Side-chain choices in a minibinder against a DUF4160 protein

The binder covers a patch of strands and loops on a DUF4160 domain-containing protein from Cyanobacteriota. This surface includes the target's N-terminus, a loop displaying proline and valine, and a more polar loop bearing threonine and arginine.

Target sequence: MVTVFKLGGVLYLIYTRDHHPPHVHVKPSPVKPEWELRIYLGQRKDGSKDRYGKSFGDTEILAGKLKASKIQEYVELLAQHIEQAWEVWTSIYGDTP

Starting minibinder, 80 residues: SLAAKVAEHREIMNLYREYFLEKMQENPGDLKKQLKYKDAAIEEFGEQVAKQHDDPETIAGLVAVMKAELEALFAEFNNQ

The two are predicted to dock like this:
Amino acid sequence: MVTVFKLGGVLYLIYTRDHHPPHVHVKPSPVKPEWELRIYLGQRKDGSKDRYGKSFGDTEILAGKLKASKIQEYVELLAQHIEQAWEVWTSIYGDTP
Amino acid sequence: SLAAKVAEHREIMNLYREYFLEKMQENPGDLKKQLKYKDAAIEEFGEQVAKQHDDPETIAGLVAVMKAELEALFAEFNNQ
């Protein structure tokens, strides 16, 4: 897995053996995290709906529980690093078809 | 080579180094608790590497390096 960034103890990661559609994993720890969130990236150009039906800011809770306000906070922070996220994603998986 | 594989995994390995450093800093002088966090980090790293590779030799080599690095951090933090 590759770090996109870390802020306030929260990790934003891309796994090196994962799948489309493009997304970032968000968790508070690399070891037994209390929660895990997936944030989809959408299309690289503008975050609009991609060929898989996902837009930037679409989310999935993979473990634990999160308030909607916290999910929105994590989405907004990822938005500020969106080009870094795409650089990491494409370095692992190549350009998205 | 193992050195090349370590370089490829340096960022993930650094996440576990940083986790363990934080846990030792939160628990100064509590060696039993620190060692518990060390073992948890090694176990989780091994699970994550196993998801990323099919080669048992690469997995075992990376886990051995991770363990050695965390043991060195433990010794340095506690002046051993």

All structures and outcomes here are computational predictions, and none comes from an assay.

On the starting binder's first helix, Ile12 and Tyr16 lie against target Met1, Tyr16 and Tyr19 cover target Pro30 and Val31, and Glu18 pairs with target Lys6. On the second, Glu44 meets target Val31, and Gln52 hydrogen-bonds to target Thr16 and Arg17. Binder Asp54, in a loop, forms a salt bridge with that arginine. Each variant is made from the best design so far, called the incumbent.

1. Q52E with H53W ranks about level with the starting design, which remains the incumbent. At the end of helix 2, Glu52 still rests on target Arg17 but loses the glutamine's hydrogen bonds to that loop. Binder Trp53, like the histidine, only grazes Arg17. The contacts do not explain why the lost bonds cost so little.

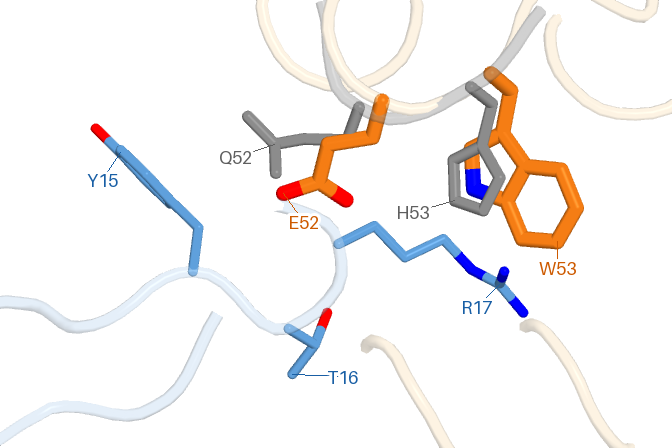
Q52E and H53W near target Tyr15, Thr16 and Arg17, with the old binder laid onto the new pose; old side chains are gray, new ones orange and target residues blue. Here and below, any dashes link polar atoms that lie close in one sampled model; the text counts only contacts that most of the models share.

2. L15D with Q52D scores below the incumbent. Binder Leu15 on helix 1 lightly touches target Thr3, Leu11, Leu13 and Pro30, while Gln52 bonds to the polar loop. The variant has no reliable bound position. A carboxylate beside a largely nonpolar patch may be costly, and aspartate may be too short at position 52.

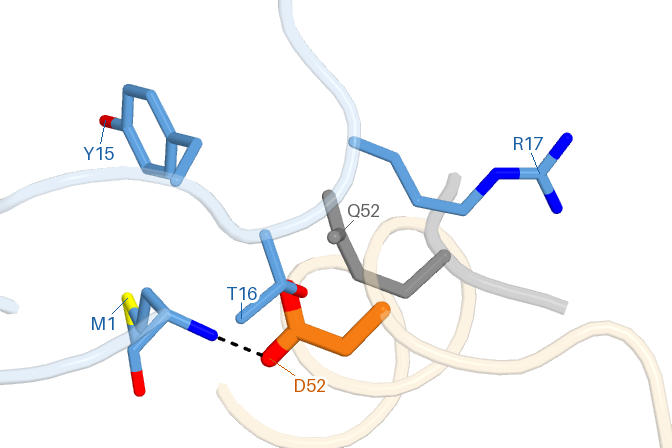
Q52D beside target Met1, Tyr15, Thr16 and Arg17.

3. Y16F with A41E is predicted to be harmful. Phenylalanine lacks the hydroxyl with which binder Tyr16 can bond to the backbone of target Pro30, and Glu41 puts a charge on helix 2 near target Val31. The complex cannot be modelled confidently, and either mutation could be responsible.

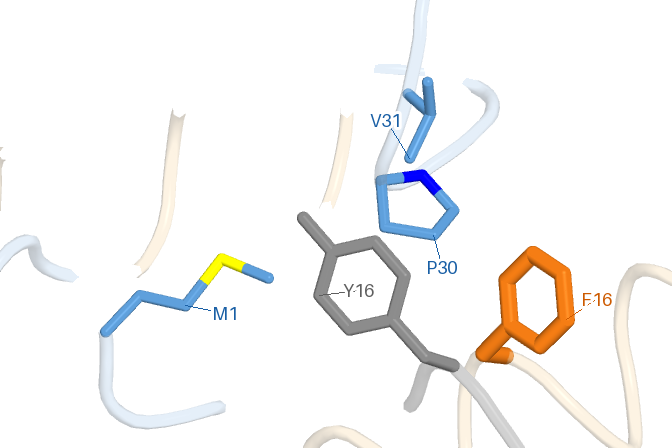
Y16F with target Met1, Pro30 and Val31.

4. E11Y with L15N ranks lower. Binder Glu11 on helix 1 originally skims target Val2 and Thr3, and Leu15 borders the nonpolar strand residues. The variant's placement is uncertain, so added bulk at 11 and lost hydrophobicity at 15 are only possible causes.

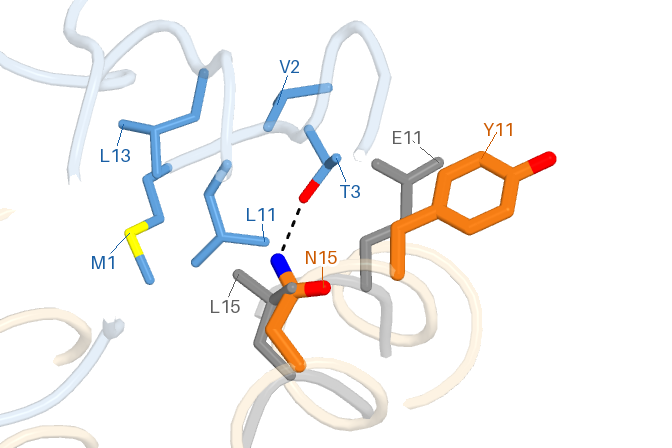
L15N and E11Y facing target Met1, Val2, Thr3, Leu11 and Leu13.

5. Q48V with Q52E is predicted to be harmless, though no better, and is not kept. Binder position 48 on helix 2 hardly reaches target Met1 with either side chain. Glu52 hydrogen-bonds to target Thr16 and the Met1 backbone, which may compensate for the glutamine contacts it gives up.

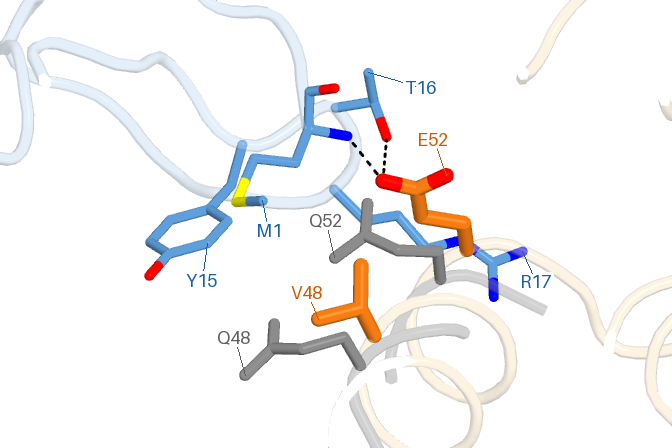
Q52E and Q48V near target Met1, Tyr15, Thr16 and Arg17.

6. With A41Y alone, the modelled interface deteriorates. Binder Ala41 just brushes target Val31, and the tyrosine variant yields no dependable arrangement. A plausible reading is that the gap is too narrow for an aromatic ring: light contact need not mean spare room.

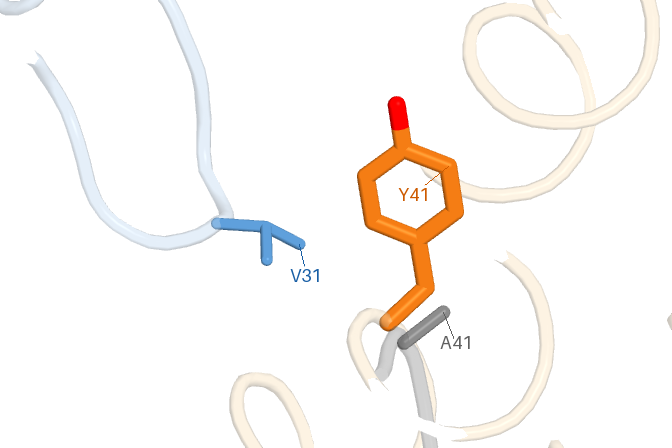
A41Y next to target Val31.

7. Y19I with H53Y is predicted to diminish binding. Binder Tyr19 covers target Pro30 and Val31, whereas His53 scarcely meets target Arg17. Aromatic rings stack well on proline, making the loss of Tyr19 the likelier cause, but there is no trustworthy model of the variant complex to check.

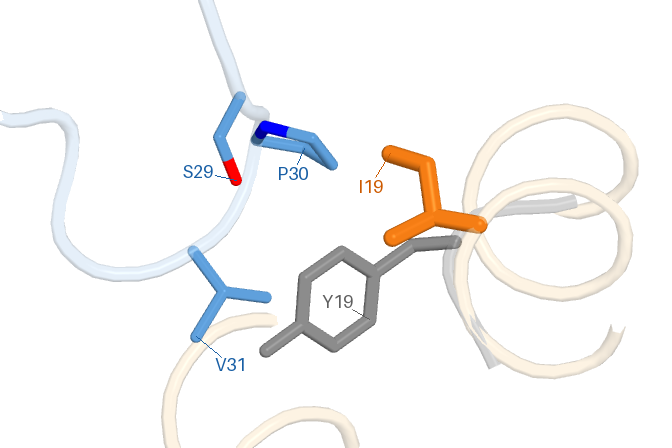
Y19I by target Ser29, Pro30 and Val31, with the variant laid onto the earlier design's pose.

8. E44S with Q48R scores above the starting design and becomes the incumbent. Binder Ser44 keeps the contact with target Val31. Arg48 lies against target Met1 and Tyr15, where glutamine only grazed Met1. Its long side chain may add enough packing to offset the nearby positive charge of target Lys27 and the loss of binder Tyr16's hydrogen bond to target Pro30, although neither mutation is tested alone.

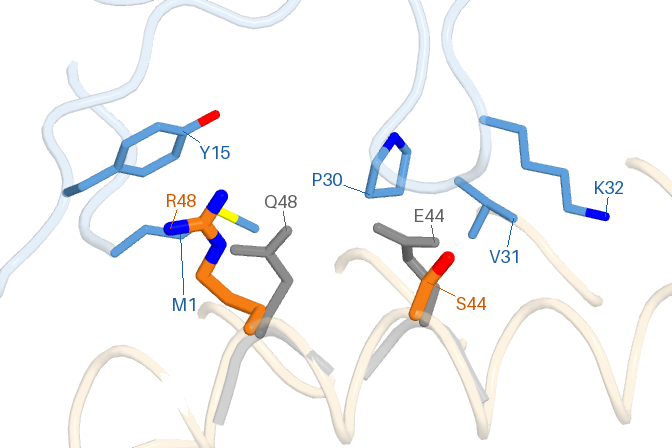
E44S and Q48R among target Met1, Tyr15, Pro30, Val31 and Lys32.

9. Y19W ranks far lower than the new incumbent. The binder's tyrosine sits on target Pro30 and Val31, but with tryptophan no convincing complex emerges. This single mutation suggests that aromatic character is insufficient, and that ring size, shape or the hydroxyl matters.

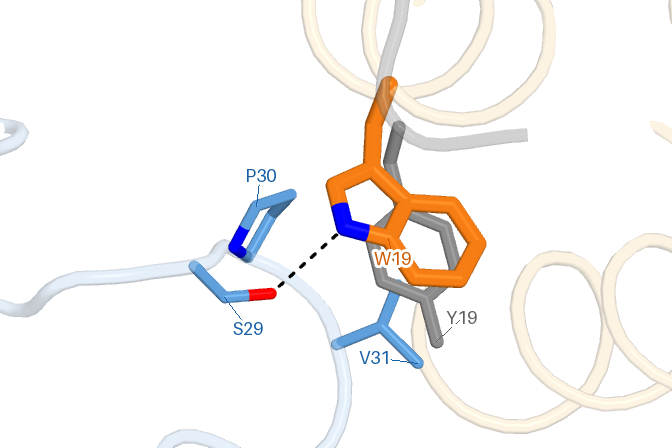
Y19W alongside target Ser29, Pro30 and Val31.

10. I12Y with R48P scores below the incumbent. Binder Tyr12 contacts target Met1 as isoleucine does, but Pro48 loses target Tyr15 and nearly loses Met1. Proline may also distort helix 2. Binder Tyr16 regains its bond to target Pro30 and Gln52 gains packing on target Arg17, evidently without making up the difference.

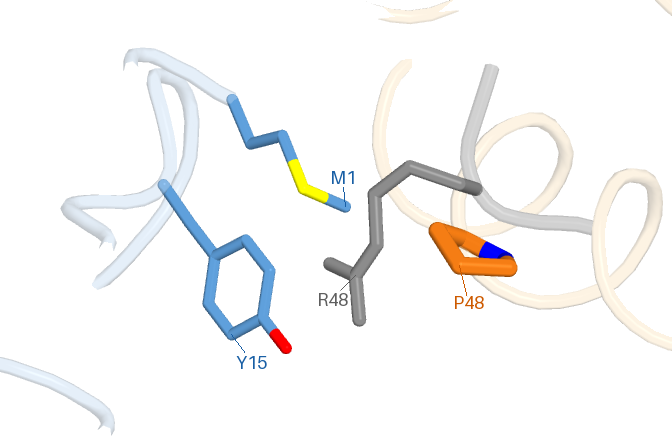
R48P opposite target Met1 and Tyr15.

11. L15Y with D54E is predicted to be very harmful. Binder Leu15 lies at the edge of target Met1, Thr3, Leu11, Leu13 and Pro30, and Asp54 pairs with target Arg17. The variant cannot be placed with confidence. Tyrosine might crowd the patch, or the longer acid might misalign the salt bridge.

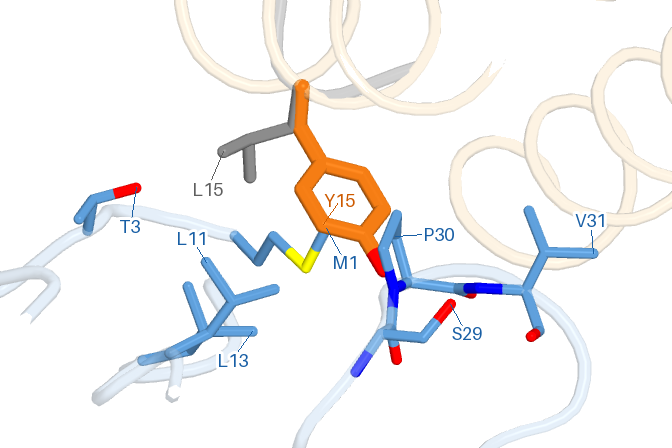
L15Y superposed on the earlier pose, near target Met1, Thr3, Leu11, Leu13 and Pro30.

12. Under I12L with Y19M, the modelled interface deteriorates sharply. The original binder residues cover target Met1 and the Pro30–Val31 pair, respectively. Both replacements are hydrophobic, yet the binding geometry becomes uncertain, suggesting that shape matters at one or both sites.

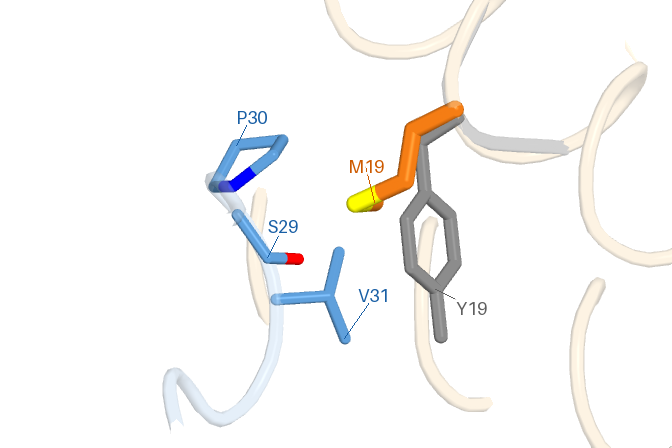
Y19M overlaid on the earlier pose, with target Ser29, Pro30 and Val31.

13. E11D with Y19R scores far below the incumbent. Aspartate shortens binder residue 11, which by now rests on target Thr3, and arginine puts a charge where a ring covered target Pro30 and Val31. Both could hurt, and no reliable structure separates their effects.

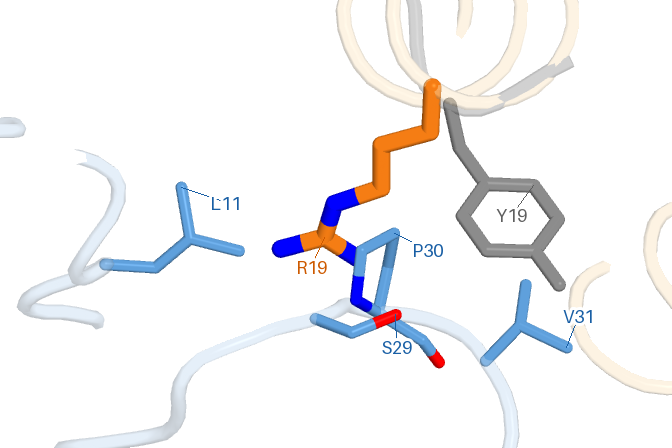
Y19R placed on the earlier pose, beside target Leu11, Ser29, Pro30 and Val31.

14. I12M is predicted to boost binding greatly and is carried forward. Binder residue 12 lies against target Met1 both before and after, so the contacts alone do not explain the gain. Unbranched, flexible methionine may fit more closely, and it generally suits a helix better than isoleucine does.

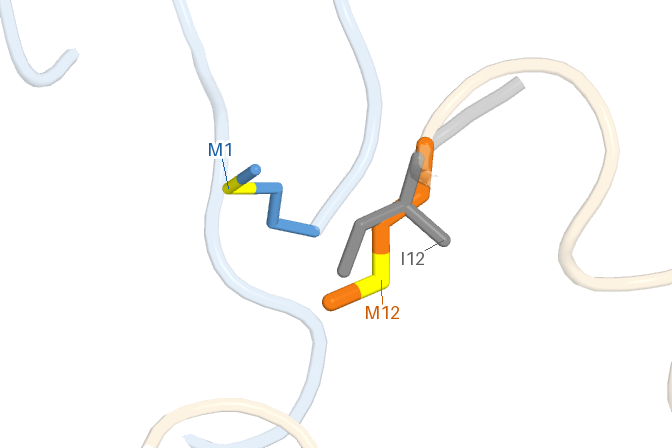
I12M against target Met1.

15. E18W with A41V ranks lower. Binder Val41 now presses on target Val31, and Leu15 settles against target Leu11 and Pro30. Trp18, however, gives up the salt bridge to target Lys6 and finds no lasting partner. The lost charge pair may outweigh the extra packing.

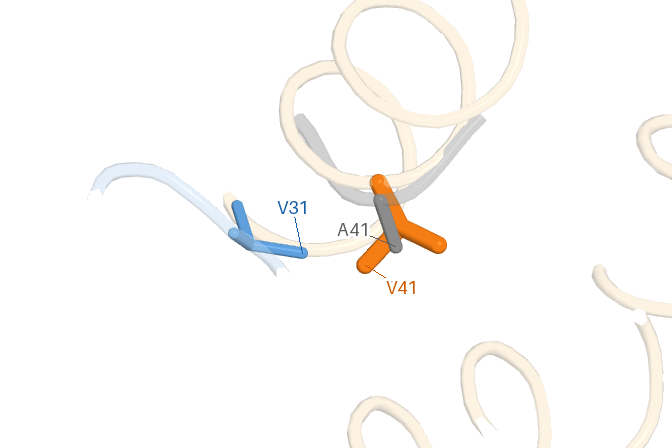
A41V beside target Val31.

16. With M12Y and Y16V, the modelled interface improves, giving a new incumbent. Binder Tyr12 keeps target Met1, extends to Leu13, Lys27 and Pro30, and hydrogen-bonds to Lys27 and the Pro30 backbone. Binder Val16 only skims target Pro30 and Val31. Shrinking residue 16 may make room for a ring one helical turn away, since Tyr12 reaches only Met1 in variant 10, where Tyr16 remains. Elsewhere, binder Glu8 gains a hydrogen bond to target Thr16, and Arg48 is no longer close to target Lys27. In exchange, binder Lys5 approaches the like-charged target Arg17, Asp54 loses its salt bridge, and Gln52 loses a bond to the target's Met1 backbone.

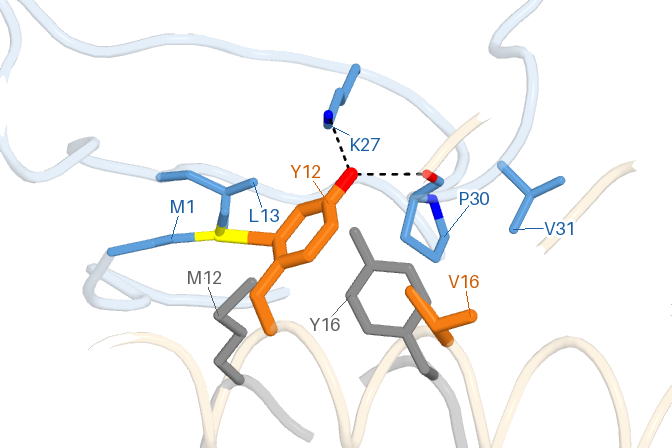
M12Y and Y16V with target Met1, Leu13, Lys27, Pro30 and Val31.

17. E11L with Y19I is predicted to diminish binding severely. In the incumbent, binder Glu11 lies along target Val2 and Thr3, hydrogen-bonding to the threonine's side chain and backbone. A leucine side chain cannot make those bonds, and isoleucine removes the ring covering target Val31. Either loss could explain why no credible complex is found.

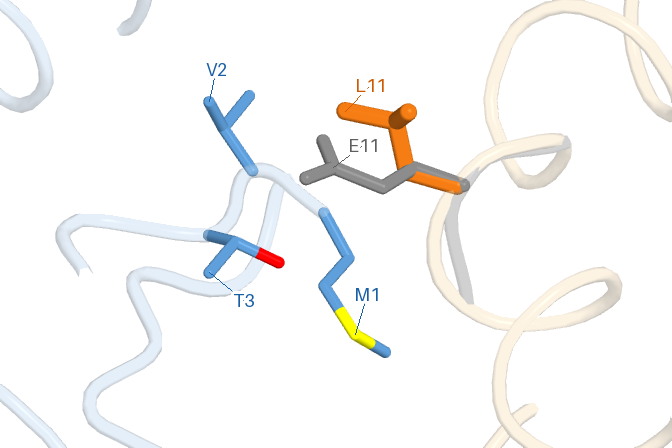
E11L set onto the earlier pose, near target Met1, Val2 and Thr3.

18. S44I with Q52D ranks far lower. Binder Ser44 touches target Val31 and bonds to the Lys32 backbone, while Gln52 bonds to target Thr16 and leans on Arg17. The variant's position is unresolved. Isoleucine adds bulk without a hydroxyl, and aspartate may fall short of the polar loop.

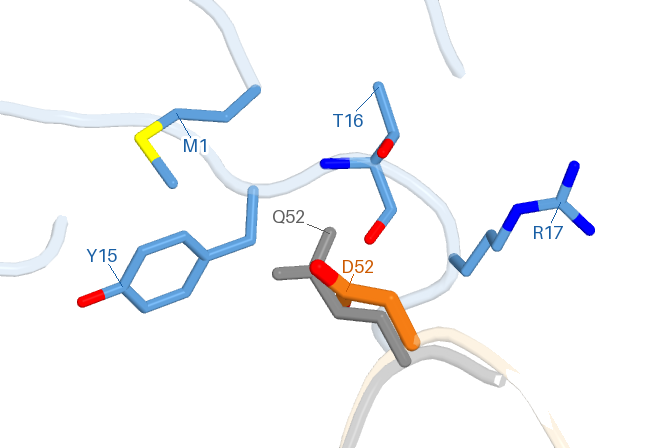
Q52D superposed on the earlier pose, by target Met1, Tyr15, Thr16 and Arg17.

19. S44W scores far below the incumbent. Binder Trp44 spreads over target Val31, Lys32 and Pro33, and bonds to the backbone of Pro30 instead of Lys32. Meanwhile, target Lys32 loses its packing with binder Ala40 and its salt bridge with binder Glu43, and Gln52 loses its bond to the target's Thr16 backbone. The large ring appears to gain contacts at the expense of the rest of helix 2.

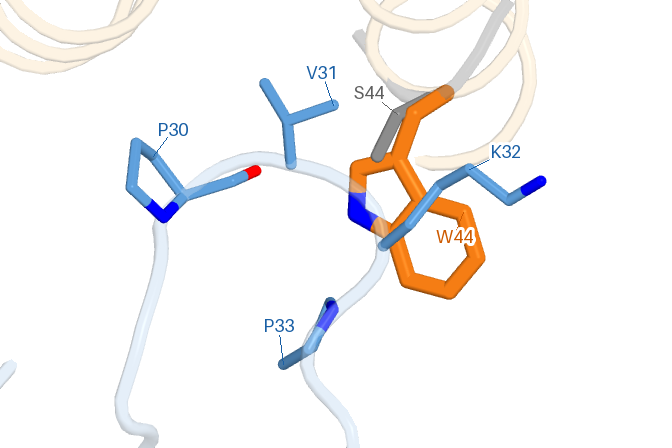
S44W among target Pro30, Val31, Lys32 and Pro33.

The best design overall is variant 16, which ranks far higher than the start. It carries I12Y (by way of methionine), Y16V, E44S and Q48R.

Final sequence: SLAAKVAEHREYMNLVREYFLEKMQENPGDLKKQLKYKDAAIESFGERVAKQHDDPETIAGLVAVMKAELEALFAEFNNQ

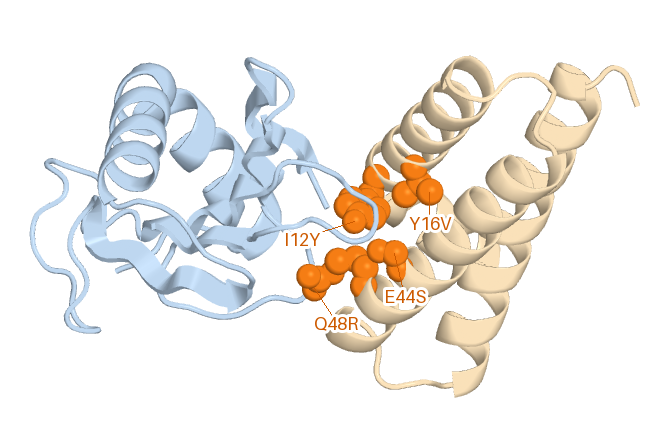
The whole final complex, with the target pale blue, the binder pale orange and side chains that differ from the start shown as orange spheres.

The predictions favor a binder that covers the target's Met1, Pro30 and Val31 and surrounds that packing with hydrogen bonds. On helix 1, position 12 does well as methionine beside Tyr16, and better as tyrosine paired with the smaller Val16. Tyr19 covers target Val31, and Leu15 meets target Leu11 and Pro30. Every variant replacing either ranks lower, although only Y19W is tested alone. Binder Glu8 and Glu11 supply polar contacts, the first to target Thr16 and Arg17 and the second to target Thr3.

On helix 2, the predictions favor small residues at 41 and 44, where the binder passes close to target Val31 and Glu43 pairs with target Lys32. Arginine at 48 reaches target Tyr15, and glutamine at 52 bonds to target Thr16, with glutamate apparently tolerated in the starting background.

The clearest things to avoid are large aromatic rings at binder positions 41 and 44 and tryptophan at 19. Paired mutations also argue, less directly, against proline at 48, aspartate at 52, and replacing Glu11 or Glu18.